# Mutating a minibinder against the RelE toxin

The target was RelE, an addiction module toxin from Flavobacteriales, and the binder was a helical protein of 63 residues.

Target sequence, possibly a single domain: MKTLRVSTKNPQQLWEDIIDKIQANNIRTWEYDGKKDAIAHTGRQYKNQFHFEYETDDYKGAILFILHSYGTDFAESKAIHFLEEMLTSHFGDRIELIN

Starting binder: MIDLDRAERVFRAEKRRQGPNATESEFQHVLDEAFPELAGDPEEFQRVLREALRRIGLPHLFR

Modelled complex:
């Protein structure tokens, strides 16, 4: 199971802000699935390949993105990279990526 | 044979639009739109993406 752990002052607010930017078409490389409360990549090569769900740790100020991959190994190998680039591009001043 | 000069031209236009926060995913969308013939050939899609990024000075975006 692959995950990305991100340090941020208000983890739940970060999640909501990601969704808001997707829905406002400010982030066009990801889409939101309200049924799963999850995000997935919109690139044609990655359609139906994976999505991320999330959990928050308000005590430590972190959000954990949890990869669910059911496509090719190649698509799975790119998923964390694509999430990191989106977070850095749109929220870089509010986050620190944790190894 | 894929026209890499055309790929480079459309990537340069996108580089100007994106500025310093450019991402690989945005260039994938540009390639999807400009080269629909690559839809059935994922290995060639990745090769063209990587090479076009290299030509515009952004090889590090391809990971």
């Amino acid at each position: 199971m692959k995950t990305l752990r991100v340090s941020t002052k208000n983890p739940q607010q970060l999640w909501e802000d990601i969704i808001d930017k997707i829905q406002a078409n400010n982030i066009r490389t990801w889409e939101y699935d309200g049924k799963k409360d999850a995000i997935a990549h919109t690139g044609r090569q990655y359609k139906n390949q994976f999505h991320f769900e999330y959990e928050t740790d308000d005590y430590k100020g972190a959000i954990l993105f949890i990869l669910h991959s059911y496509g090719t190994d190649f698509a799975e190998s790119k998923a964390i990279h694509f999430l990191e680039e989106m977070l850095t591009s749109h929220f870089g001043d509010r986050i620190e990526l944790i190894n | 044979m894929i026209d890499l000069d055309r790929a480079e031209r459309v990537f340069r236009a996108e580089k100007r639009r994106q500025g310093p926060n450019a991402t690989e995913s945005e260039f994938q969308h540009v390639l999807d739109e400009a080269f629909p013939e690559l839809a059935g050939d994922p290995e060639e899609f990745q090769r063209v993406l990587r090479e076009a990024l290299r030509r515009i000075g952004l090889p590090h975006l391809f990971r």

The site combined a helical face of the target (F74, K78, H81, F82, E84, E85 and S89) with the strand residue H41 and two loop segments, R28–T29 and T42–Y46. Every structure and every effect on binding described here was computed, not measured. Each design was made from, and compared with, the best sequence up to that point, called the parent.

## Design 1: F45Y, Q46E and R63Q

In the binder's third helix, F45 packed against target Q45, and Q46 against target F74. The terminal R63 lay on target H81 and formed a salt bridge with target E84. Following these mutations, the complex showed greatly impaired predicted binding. The new side chains kept their packing partners, but neutral Q63 lost the salt bridge, a plausible cost. The backbone hydrogen bond from binder L61 to target H81 also disappeared, although binder E14 gained a salt bridge with target R28.

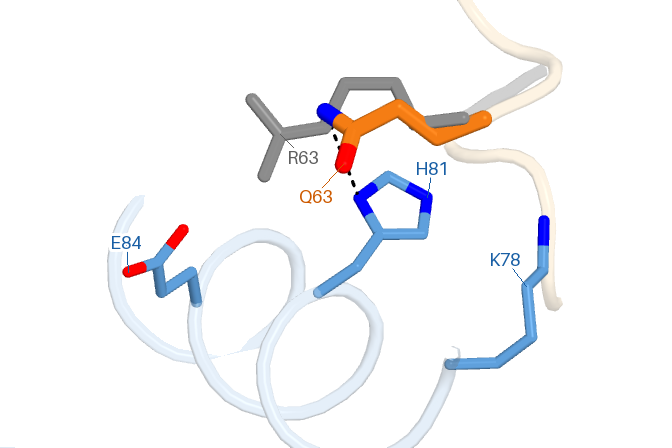
R63Q near target K78, H81 and E84, with the old side chain gray, the new one orange and target residues blue. These views use one predicted model apiece and draw its polar contacts as dashes; only those that persist from model to model count as bonds in the text.

## Design 2: E24K and D32N

Both positions lay in the binder's second helix. E24 formed a salt bridge with target K78, hydrogen-bonded to H81 and E85, and packed on F82, while D32 packed against and hydrogen-bonded to target R44. In short, much worse binding was likely, and no reliable pose emerged. Lysine would bring a positive charge toward target K78, and asparagine would remove a negative one beside R44. Either could have been responsible.

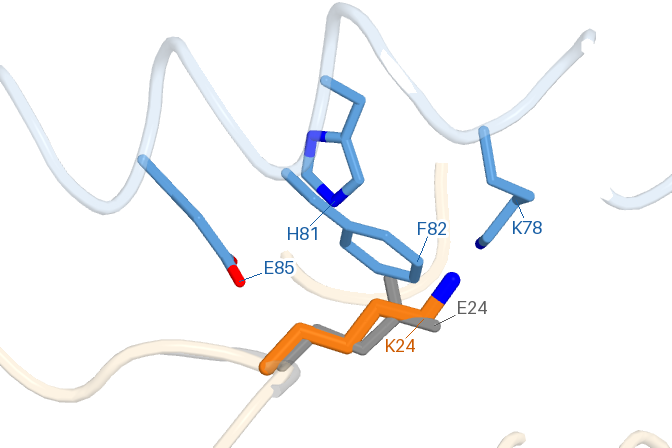
E24K laid onto the parent's pose, with target K78, H81, F82 and E85.

## Design 3: S25G, E26A and F45S

Binder S25, in the second helix, hydrogen-bonded to target H41 and E85. Its neighbor E26 packed on target R28 and T29 and paired with the arginine's charge, while F45 rested on target Q45. Next to the parent, this variant was predicted to bind far worse. It could not be placed with confidence, perhaps because three smaller side chains gave up too much packing and hydrogen bonding at once.

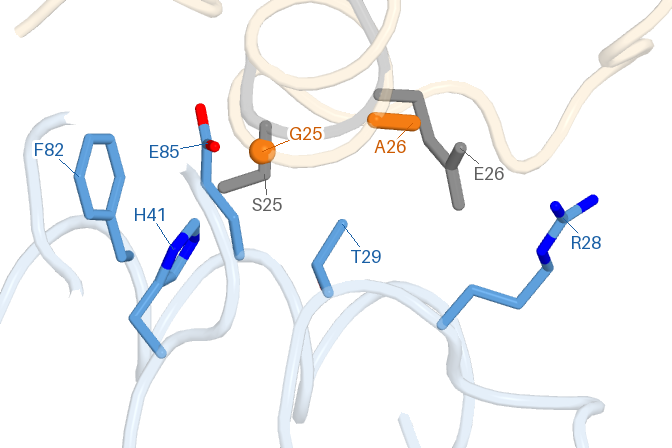
S25G and E26A with target R28, T29, H41, F82 and E85.

## Design 4: E14N and A39G

Binder E14, in the first helix, only grazed target R28, and the loop residue A39 just reached target Q45. The mutations were expected to make the binder much weaker. N14 had no stable target contact, and G39 brushed target R44. Such marginal contacts did not explain so large a loss.

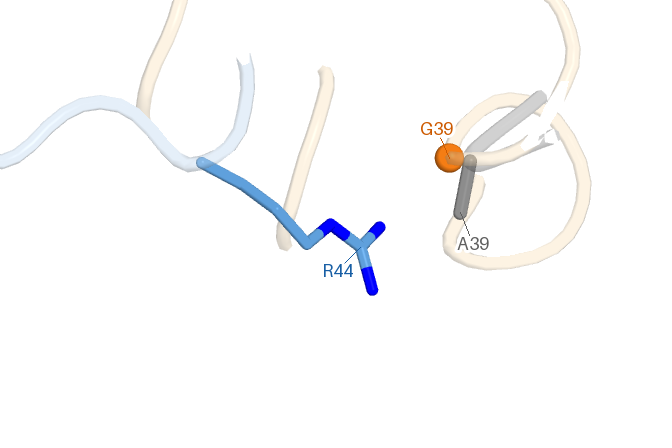
A39G beside target R44.

## Design 5: E26W and H29T

Binder E26 made its salt bridge with target R28, and H29, a helical turn away, packed on target T29 and T42 and hydrogen-bonded to the latter. Predicted affinity fell relative to the parent. W26 still packed on target R28, but the binder's new threonine scarcely reached target T29. It was probably too short to replace the histidine's link to target T42.

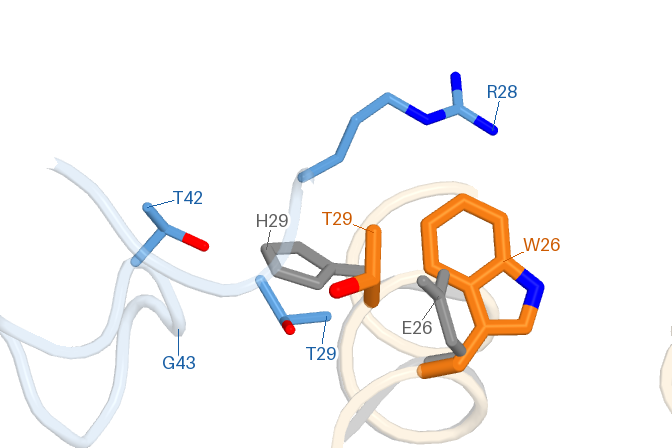
H29T and E26W with target R28, T29, T42 and G43.

## Design 6: T23Q, H29Q and F45Y

The binder's loop residue T23 packed on target E85, H29 spanned target T29 and T42, and F45 met target Q45. With these mutations, modelled binding was severely impaired, and the complex had no dependable pose. Glutamine can form hydrogen bonds but lacks histidine's flat ring, which may have mattered, though the three effects could not be separated.

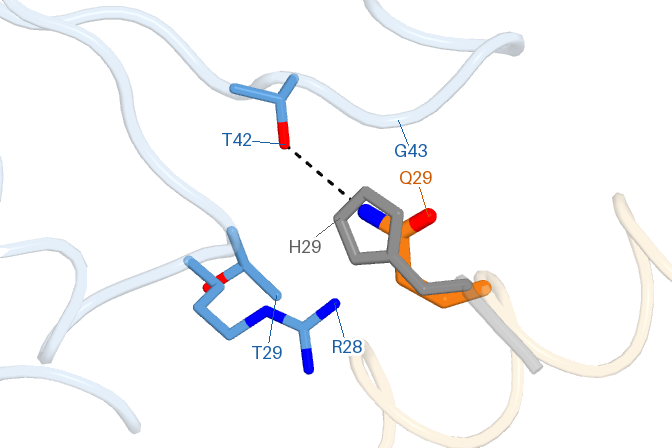
H29Q with target R28, T29, T42 and G43.

## Design 7: E26Q and D32N

Binder E26 and D32 each faced a target arginine, R28 and R44 respectively. The likely result was far worse binding, without a trustworthy pose. Amides nearly preserve the shapes of these acids, so the loss of charge or a changed hydrogen-bonding pattern was the probable cause. D32N was shared with design 2.

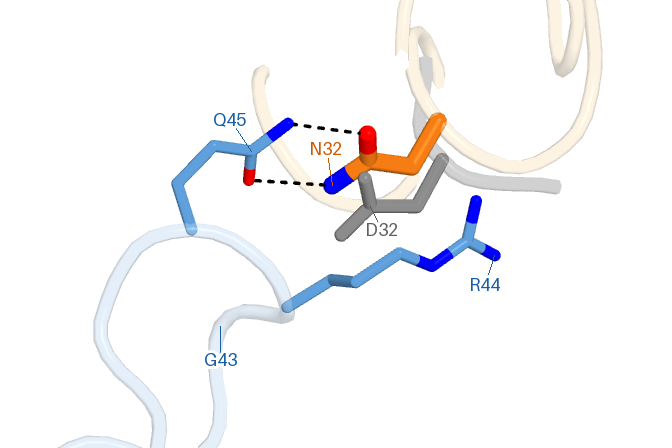
D32N with target G43, R44 and Q45.

## Design 8: E26D and Q46E

Binder E26 contacted target R28 and T29, and Q46 lay against target F74. The variant was predicted to bind much worse than the parent. D26 lost the salt bridge, E46 hardly met target F74, and binder H29 lost its hydrogen bond to target T42. A charged group may have been unwelcome beside the aromatic ring of F74.

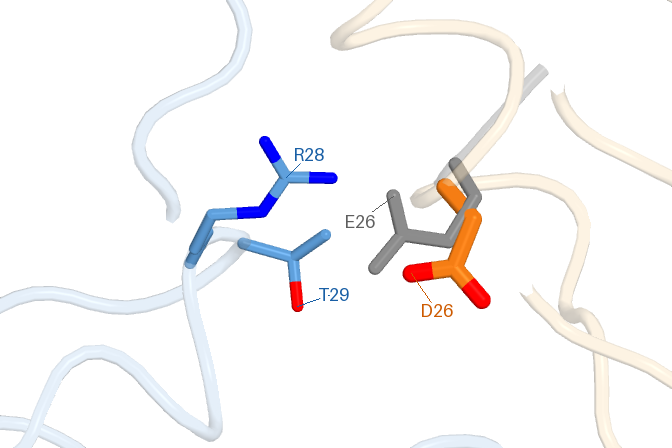
E26D with target R28 and T29.

## Design 9: E26D and E33D

The arginine-paired E26 was shortened again, this time with E33, a second-helix residue of the binder that made no persistent target contact. The mutations made the binder better in the prediction, and both were carried into a new parent. D26 only skimmed target T29, and D33 formed no lasting contact, so the interface offered no clear explanation. The salt bridge to target R28 was evidently dispensable here, which cast suspicion on Q46E in design 8.

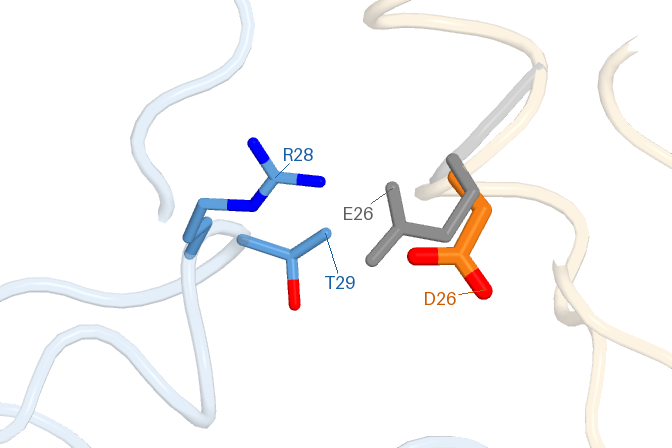
E26D beside target R28 and T29.

## Design 10: K15L, Q28V and F62Y

Binder Q28, in the second helix, packed on target F82. Neither K15 in the first helix nor F62 in the tail contacted the target consistently. Computed affinity rose, and this design became the parent. V28 packed on target Y46, Y62 lightly touched target F74 and K78, and L15 made no stable contact. Binder Q46 also now hydrogen-bonded to target Y46. A compact nonpolar valine may have suited this aromatic patch, but no design tested it alone.

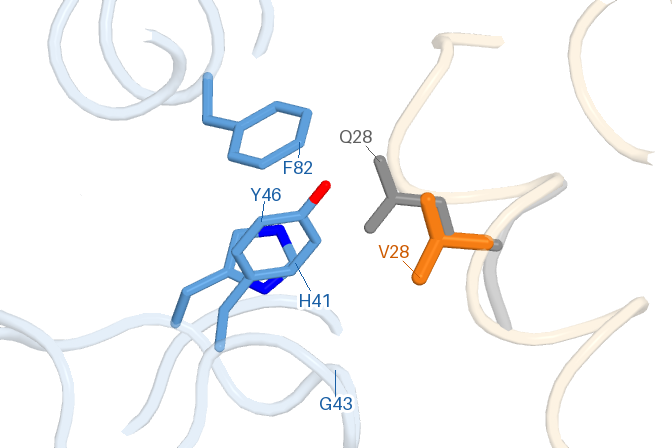
Q28V with target H41, G43, Y46 and F82.

## Design 11: D26Q, Q46D and Y62R

Binder D26 and Y62 made only glancing contacts, whereas Q46 engaged both Y46 and F74 of the target. After these mutations, the complex showed sharply impaired predicted binding. Q26 remained peripheral, D46 kept the packing but lost the hydrogen bond, and R62 approached the like-charged target K78. Binder N21 also lost its backbone hydrogen bond to target S89. Repulsion and lost bonds probably both contributed.

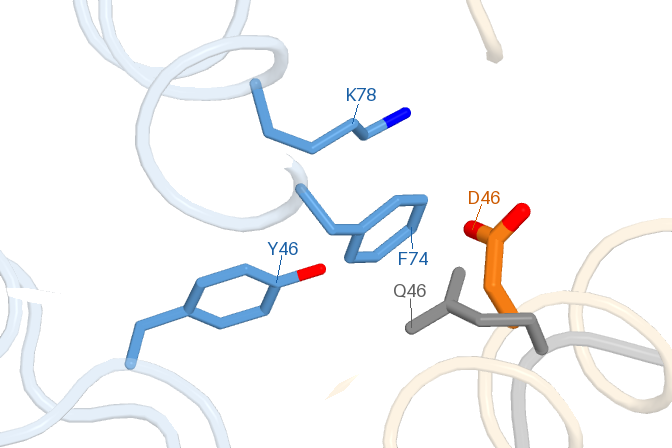
Q46D with target Y46, F74 and K78.

## Design 12: V28I and L61R

Binder V28 sat against target Y46, and L61, in the tail, barely reached target H81. The forecast was much weaker binding. I28 packed on target F82 instead, and R61 found no steady partner. Binder Q46 lost its hydrogen bond, and R63 lost both target H81 and E84. Either the extra bulk at position 28 or the new charge in the tail may have shifted the fit.

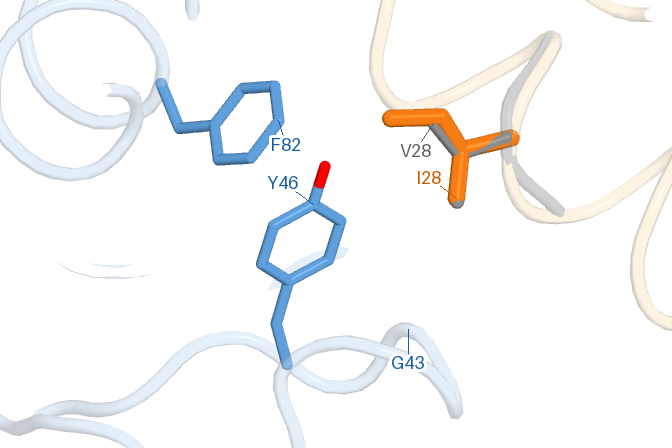
V28I with target G43, Y46 and F82.

## Design 13: S25D, V28A and H29L

Along the binder's second helix, S25 hydrogen-bonded to target H41 and E85, V28 packed on target Y46, and H29 hydrogen-bonded to target T42. Against the parent, this variant bound far worse in the model. D25 made several contacts but placed a negative charge near target E85. A28 lost its packing, and L29 lay on target R28 and T29 without the hydrogen bond. The added contacts apparently could not offset these costs.

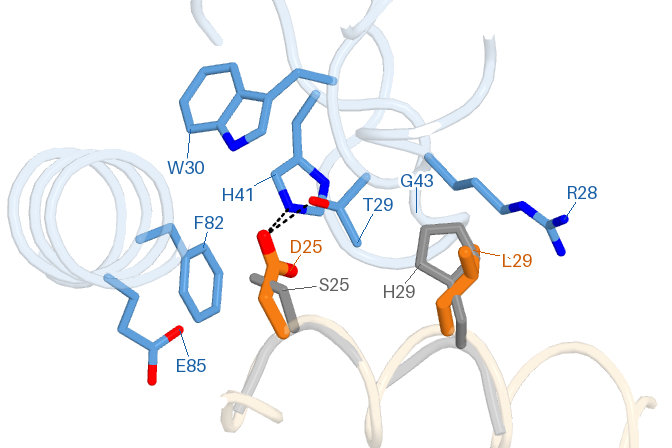
S25D and H29L with target R28, T29, W30, H41, F82 and E85.

## Design 14: E24D and S25L

Binder E24 reached target K78, H81 and F82, while S25 sat among target T29, H41 and E85. The mutations were predicted to weaken binding greatly, leaving no credible pose. Aspartate kept the charge but may have lacked the reach, and leucine would crowd a polar spot without supplying a hydroxyl.

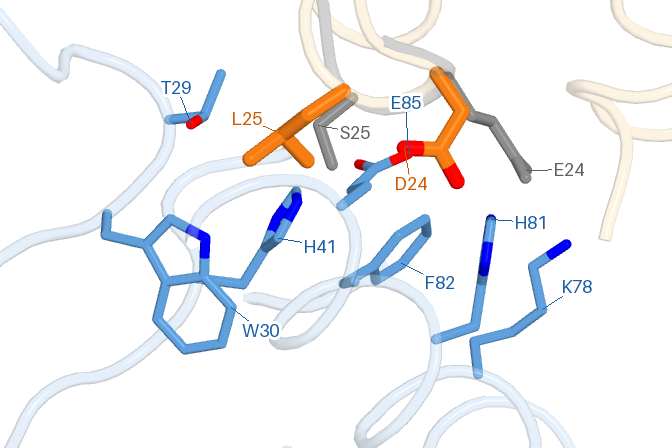
S25L and E24D laid onto the parent's pose, with target T29, W30, H41, K78, H81, F82 and E85.

## Design 15: D33Y, F45M and R63N

Binder D33 grazed target R44, F45 packed on target Q45, and R63 paired with target E84. Expected affinity dropped below the parent's. Y33 had no stable contact, and M45 only brushed target Q45. N63 stayed on target H81 and gained a backbone hydrogen bond with K78, but lost the salt bridge. New contacts from binder P42 and Q46 to target Q45 seemingly did not compensate.

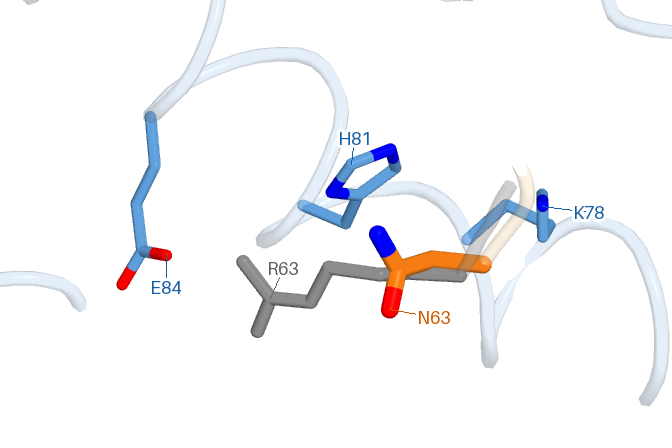
R63N with target K78, H81 and E84.

## Design 16: D32N and Q46K

Binder D32 held target R44, and Q46 contacted target Y46 and F74. Following the mutations, predicted binding was badly impaired, with no convincing pose. All three designs containing D32N behaved this way, suggesting a need for the carboxylate, although lysine at position 46 may also have hurt.

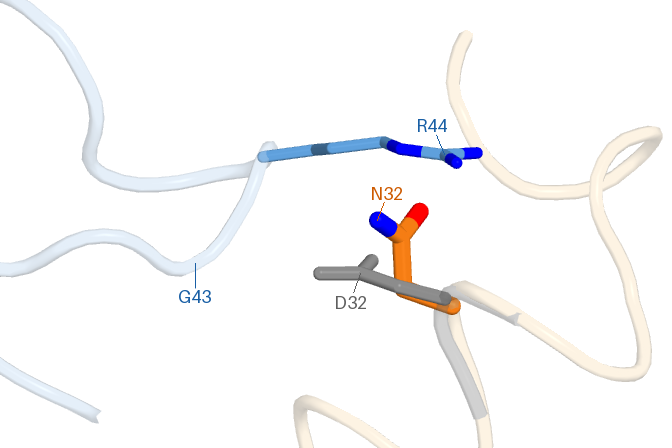
D32N laid onto the parent's pose, with target G43 and R44.

## Design 17: E24M and D32W

Binder E24 and D32 faced the basic target residues K78 and R44. Far poorer binding was again likely, and the binder could not be reliably positioned. Hydrophobic replacements would remove both charges and their hydrogen bonding, which packing presumably could not replace.

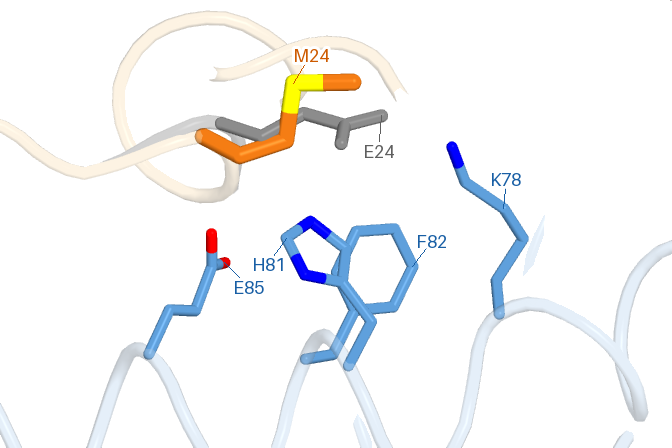
E24M laid onto the parent's pose, with target K78, H81, F82 and E85.

## What the predictions favored

Design 10 was the best overall, carrying K15L, E26D, Q28V, E33D and F62Y. Its interface was confidently modelled, and its predicted binding was far better than that of the starting binder.

Final binder: MIDLDRAERVFRAELRRQGPNATESDFVHVLDDAFPELAGDPEEFQRVLREALRRIGLPHLYR

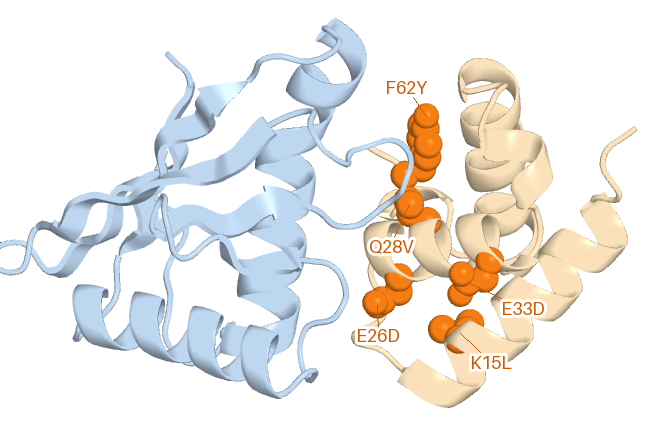
The final complex, with the target pale blue, the binder pale orange and side chains that differ from the start as orange spheres.

Because mutations always came in groups, each positional preference remained an inference. The predictions favored a second helix carrying glutamate at 24 for target K78 and H81, and aspartate at 32 for target R44. Every design that altered either acid lost its reliable pose. Between them, the favored residues were a small, neutral serine at 25 for target H41 and E85, a compact valine at 28 for target Y46, and histidine at 29 for target T29 and T42. A salt bridge from position 26 was not required.

Beyond that helix, the predictions favored phenylalanine at 45 against target Q45, neutral glutamine at 46 beside target Y46 and F74, and arginine at 63 for target E84. They argued against neutralizing or shortening the acids at 24 and 32, putting a charge at 46, and adding positive charge near target K78 or negative charge at 25 beside target E85.